Scientist: The target is Phi92_gp024: MYKLYKGKDKFTGNTSGFYVTPRGVAVFDWIPGTPDREMISLVKLSEQEYTYGDITTFYSRAENPKLIAEWE

The starting nanobody, numbered sequentially, is: QVQLVESGGGLVQAGGSLRLSCTASGRTSSILVMAWFRQAPGKEREFLATVIWESGRTYYMDSVKGRFTISRDKGKNTVYLQMDSLKPEDTAVYYCTAHTSRNLSKQYWGQGTQVTVSS

Structure prediction before any mutation:
Amino acid sequence: MYKLYKGKDKFTGNTSGFYVTPRGVAVFDWIPGTPDREMISLVKLSEQEYTYGDITTFYSRAENPKLIAEWE
Amino acid sequence: QVQLVESGGGLVQAGGSLRLSCTASGRTSSILVMAWFRQAPGKEREFLATVIWESGRTYYMDSVKGRFTISRDKGKNTVYLQMDSLKPEDTAVYYCTAHTSRNLSKQYWGQGTQVTVSS
């Protein structure tokens, strides 16, 4: 199960995406002016070679996260 | 890794036009999104426009919609910013940026090109 949340990042104060996967969580700034559909597509195309943090990254950084999309 | 180089800046009279270019090099096949920002003296950096690399779809800040047009040429790995009806308040350093499929958390920046609009 893969989930994409949109919310405020407590570390940066910016609007961010929180990509929650079975392998962990990636956090990225929401690209300004980009609608939710485009961000979902970009996340799905991402190779994400970064090391994911774990679920505690999501709990500690996400403020008022809204589920935008989920898929298998 | 991607490198970005802007060009086309300069001095222009109010009401005039300029076209900025930004050419990407390096691992360009991984580019997902390119965008333009600007920073005027004493102000924060300001997002202007973005283009989704694969589709060519574009999105703009309201403040520049209708005056500025972002476009891309995938074959040349180049993004453009056509700026029309320029005003003195458009005076700034203009930056090209990119996000890649390898790490959405990293934004690449060019060195910037100066645009000066005289009244």

Colleague: All structures and binding effects here are computed, and only experiments could confirm them.

Scientist: What is the net effect on binding of the nanobody edits Y59->D and R102->K?

Colleague: A large predicted loss. Y59 in CDR2 lies against target G33, P35 and E38, while R102 in CDR3 forms salt bridges with target E47 and E49. The candidate has no reliable placement. Aspartate might repel E38, but the two edits can't be separated.

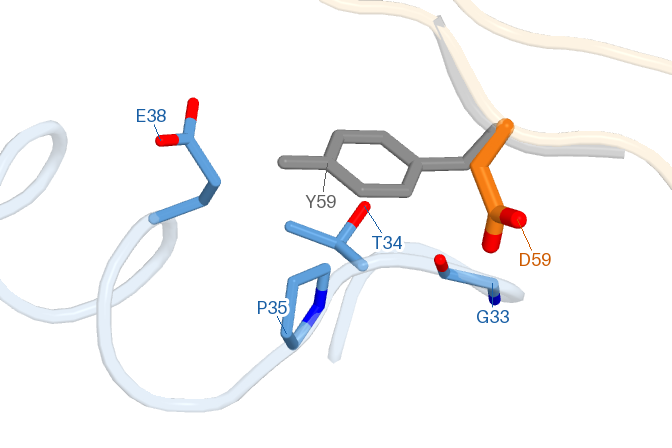
Y59->D overlaid on the earlier pose near target G33, P35 and E38, with the old side chain gray, the new orange and target residues blue. Throughout, dashed lines are the polar contacts of just the one model drawn; a bond that most other predictions lack is treated as absent in the text.

Scientist: How would S101->A with L104->I, both in CDR3, change the interaction?

Colleague: They are predicted to strengthen it, making this the current lead. Position 101 trades a backbone hydrogen bond with target E47 for one with S46. L104 touches target F28, V43 and S46; isoleucine gives up S46 but adds I31, L42 and Y50. Binder S105 loses its hydrogen bond to target V27's backbone. Broader hydrophobic contact may help, though neither edit is isolated.

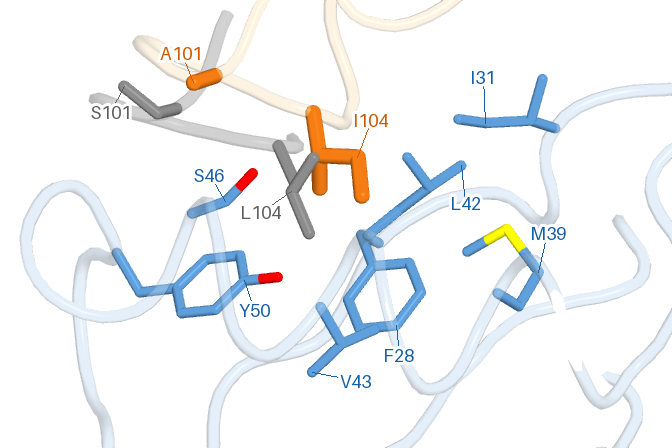
S101->A and L104->I with target F28, I31, L42, V43, S46 and Y50.

Scientist: Summarise the consequence of H99->R in CDR3.

Colleague: Much reduced binding is predicted. Arginine keeps histidine's contact with target I31 and adds a hydrogen bond to the D29 backbone. Elsewhere, binder Y59 gains target G33, and framework F37 loses target P32. These contacts don't readily explain so large a drop.

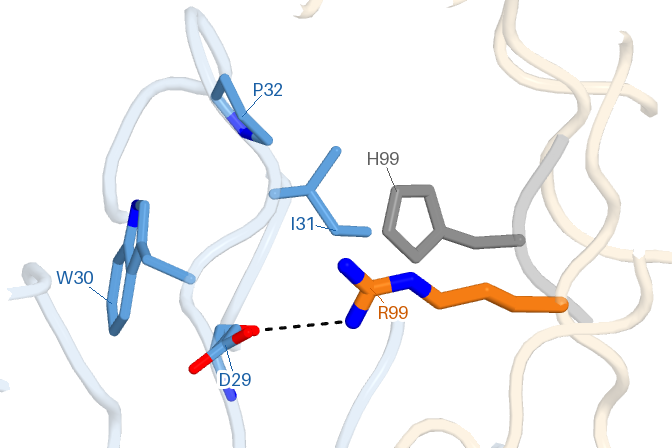
H99->R beside target D29, I31 and P32.

Scientist: Would R102->W make a stronger or a weaker candidate?

Colleague: Stronger, by prediction, and it becomes the current lead, keeping A101 and I104. By now R102 only grazes target E49, so there is no salt bridge to sacrifice. Tryptophan rests against E49, perhaps offering its carbon chain a broad surface. Binder S105 shifts from target F28 to D29, and binder V33 loses target L42.

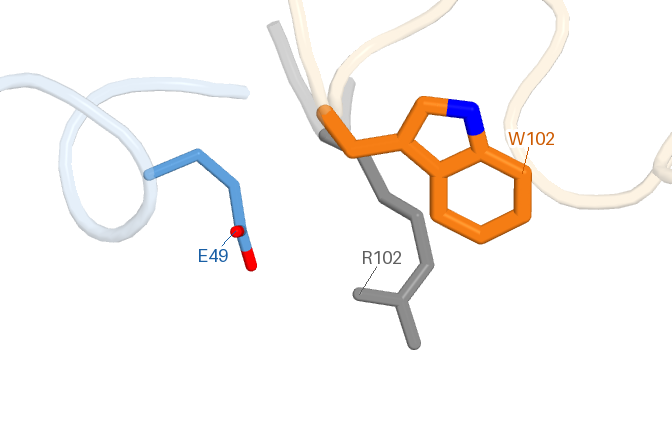
R102->W beside target E49.

Scientist: Gain, loss or no change from H99->Q with W102->R?

Colleague: A large predicted loss, with no dependable pose. The edits replace the rings contacting target I31 and E49. Arginine at 102 allowed a pose earlier, which casts suspicion on glutamine or the combination.

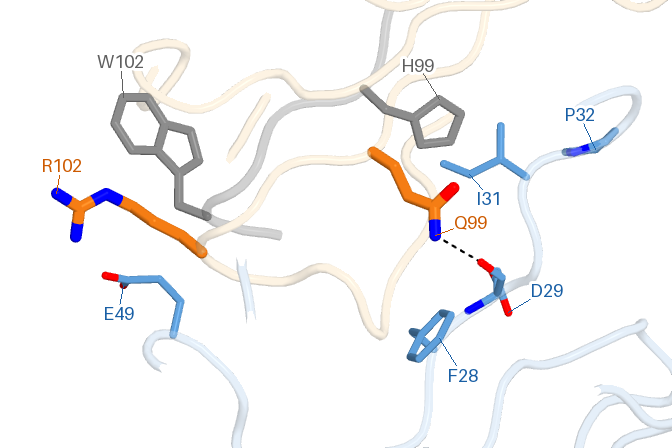
H99->Q and W102->R near target I31 and E49.

Scientist: What is the net effect of Y59->F with S105->R?

Colleague: A steep computed loss, and the binding position becomes uncertain. In the current lead, Y59 hydrogen-bonds to target E38, and S105 in CDR3 to the target's D29 backbone. Both hydroxyls disappear, so either edit could be responsible.

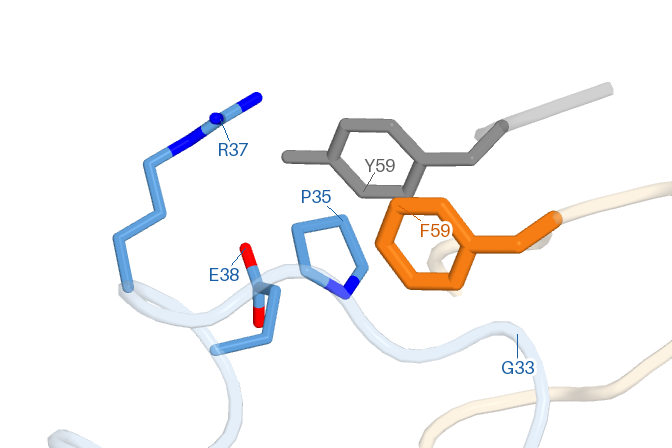
Y59->F near target P35 and E38.

Scientist: How would I52->Y in CDR2 change the interaction?

Colleague: It is expected to weaken it greatly. I52 sits against target E38, which binder R57 and Y59 also engage. No convincing pose emerges with tyrosine, whose ring may overcrowd that cluster.

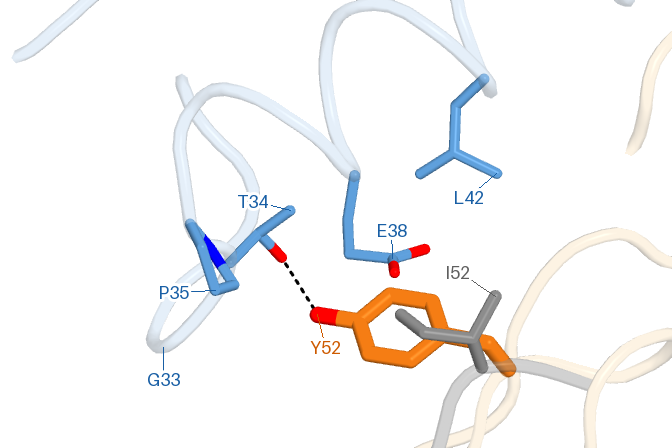
I52->Y near target P35, E38 and L42.

Scientist: Summarise the consequence of L32->R with W102->D.

Colleague: Sharply reduced predicted binding, without a trustworthy pose. L32 in CDR1 nestles against L42 and L45 on a target helix, a greasy patch ill suited to charge. Aspartate at 102 could also repel target E49. Either might contribute.

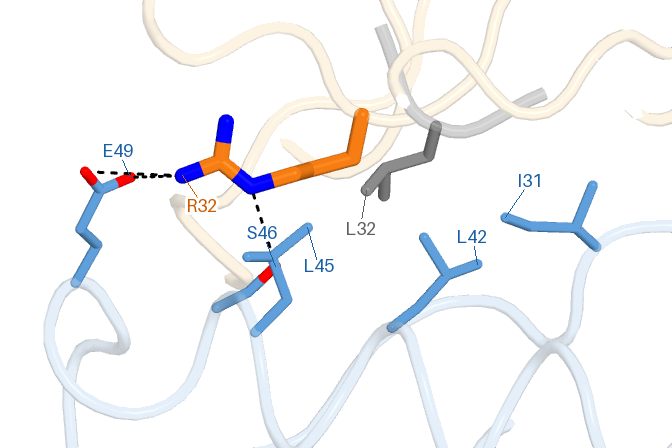
L32->R near target L42 and L45.

Scientist: Is L32->I with T50->N stronger or weaker?

Colleague: Far weaker in the predictions, which settle on no clear pose. Isoleucine stays hydrophobic but branches earlier, possibly fitting target L42 and L45 less well. Binder T50 in CDR2 merely brushes target G33, but its replacement can't be cleared of blame.

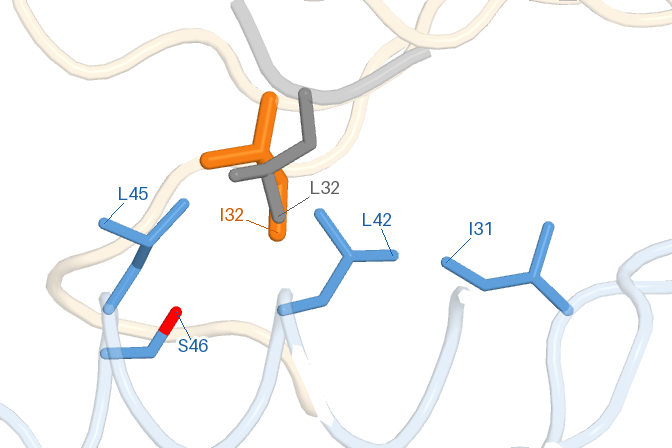
L32->I near target L42 and L45.

Scientist: Gain, loss or no change from Y59->F alone?

Colleague: A large predicted loss. Phenylalanine still lies against target P35 and E38, and binder R57 adds contact with E38, but the hydrogen bond from position 59 is gone. Since only the hydroxyl is removed, that bond probably matters.

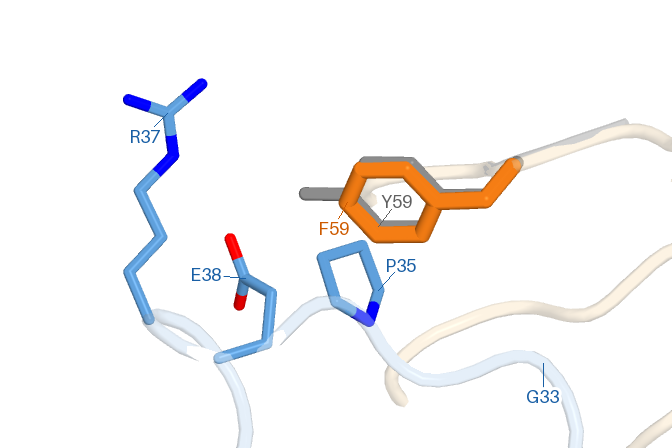
Y59->F beside target P35 and E38.

Scientist: What is the net effect of T50->A with S105->A?

Colleague: A heavy predicted loss, leaving the placement unresolved. T50 has only its faint contact with target G33, whereas S105 touches target D29 and hydrogen-bonds to its backbone. Losing the serine hydroxyl is a plausible cause, though it isn't tested alone.

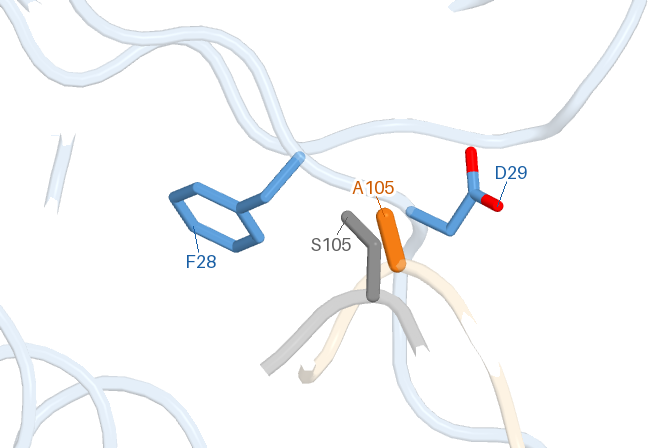
S105->A overlaid on the earlier pose near target F28 and D29.

Scientist: How would Y59->L change the interaction?

Colleague: It would greatly weaken it, the predictions say, and no firm pose remains. Leucine offers neither a flat ring for target P35 nor a hydroxyl for E38, so hydrophobicity alone seems insufficient.

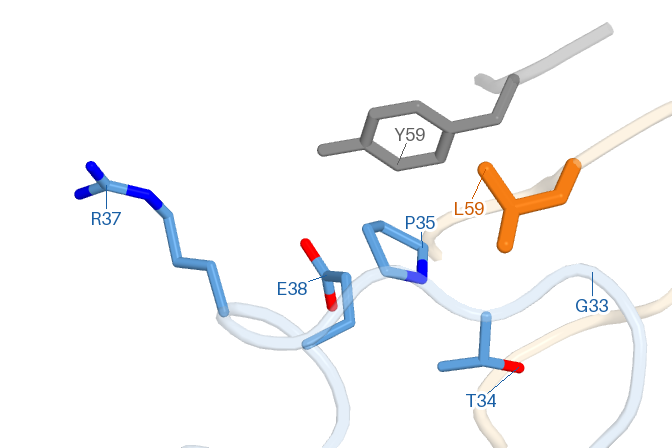
Y59->L near target P35 and E38.

Scientist: Summarise the consequence of R57->Y with Y59->W.

Colleague: Greatly reduced predicted binding, with no credible placement. R57 in CDR2 forms a salt bridge with target E38, which tyrosine cannot supply. Tryptophan can donate a hydrogen bond, but with different geometry from Y59. Both polar links to E38 are plausibly disrupted.

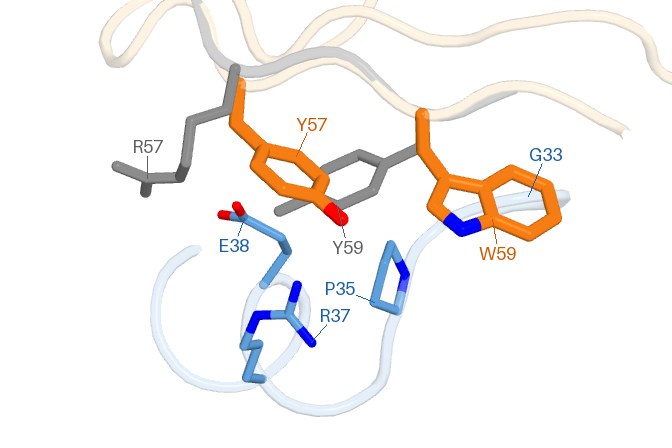
R57->Y and Y59->W overlaid on the earlier pose near target P35 and E38.

Scientist: Is I104->M with S105->L stronger or weaker?

Colleague: Much weaker, as modelled, and the pose moves. I104 contacts target F28, I31 and Y50, while methionine only skims Y50. Leucine at 105 loses the D29 hydrogen bond and finds no lasting partner, and binder A101 leaves target S46. Together the edits seem to unseat CDR3.

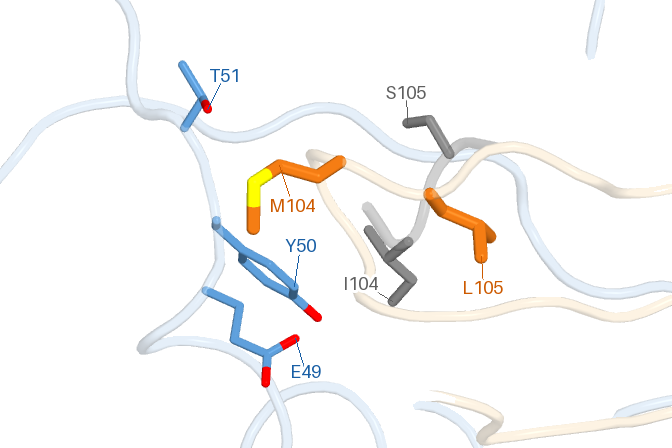
I104->M and S105->L near target E49, Y50 and T51, with the old binder overlaid on the new pose.

Scientist: Gain, loss or no change from L32->Q?

Colleague: A large computed loss, with no well-defined pose. This single edit puts a polar amide where leucine meets target L42 and L45, suggesting that the patch needs a nonpolar partner.

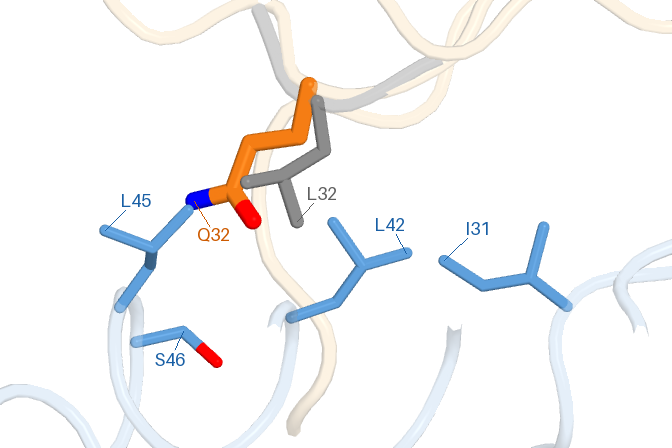
L32->Q overlaid on the earlier pose near target L42 and L45.

Scientist: What is the net effect of Q107->F in CDR3?

Colleague: A large predicted loss, and the placement is doubtful. Q107 hardly reaches target P32, so its contacts don't explain this. An effect on the loop's shape is one guess.

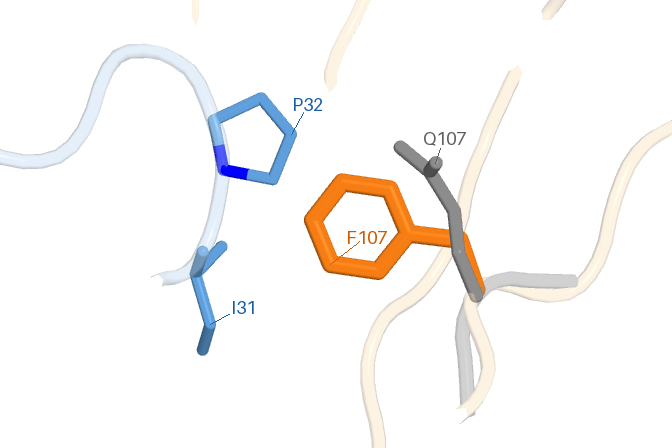
Q107->F overlaid on the earlier pose near target I31 and P32.

Scientist: How would L32->F with R57->S change the interaction?

Colleague: They are predicted to weaken it severely. Phenylalanine keeps target L42 but swaps L45 for E38. Serine makes no stable contact, forfeiting the salt bridge. Binder Y59 also loses E38, and A101 loses S46, although binder T50 and I104 gain target G33 and M39 respectively. The broken E38 network may be the main cost, but neither edit is isolated.

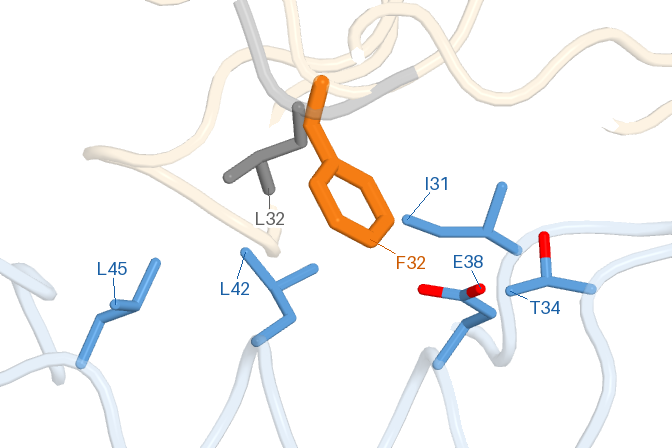
L32->F near target E38, L42 and L45.

Scientist: Summarise the consequence of T50->S with H99->I.

Colleague: Much reduced predicted binding, without a secure pose. Serine trims binder T50 near target G33, and isoleucine replaces the histidine against target I31. That looks like a reasonable hydrophobic match, so histidine's shape may matter, though either edit could be at fault.

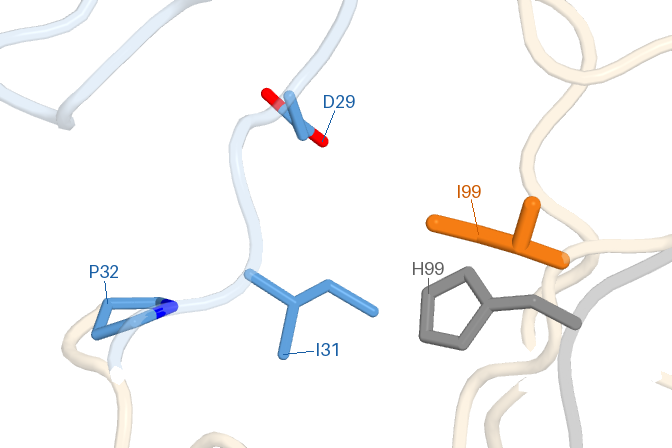
H99->I near target D29, I31 and P32.

Scientist: Which design comes out best overall?

Colleague: The one carrying S101->A, R102->W and L104->I. It is predicted to bind far better than the start, with moderate confidence in its interface. Its sequence is: QVQLVESGGGLVQAGGSLRLSCTASGRTSSILVMAWFRQAPGKEREFLATVIWESGRTYYMDSVKGRFTISRDKGKNTVYLQMDSLKPEDTAVYYCTAHTAWNISKQYWGQGTQVTVSS

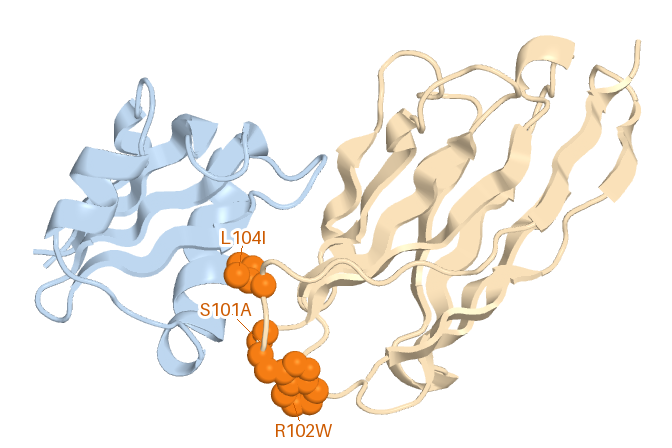
The final complex, with the target pale blue, the binder pale orange and side chains differing from the start as orange spheres.

Scientist: What does this target want from a binder?

Colleague: The predictions favor surrounding target E38 with a compact hydrophobe at binder position 52, arginine at 57 and tyrosine, hydroxyl included, at 59. They favor leucine at 32 against target L42 and L45, while binder V33, F37 and F47 cover the target's I31 to G33 loop.

In CDR3, they favor H99 against target I31, tryptophan at 102 against E49, and S105 hydrogen-bonding to the D29 backbone. Small A101 by target S46 and branched I104 against F28, I31 and Y50 are supported as a pair.

They argue against polarity at 32, arginine at 99, aromatic bulk at 52 or 107, and anything that strips E38 of its polar partners.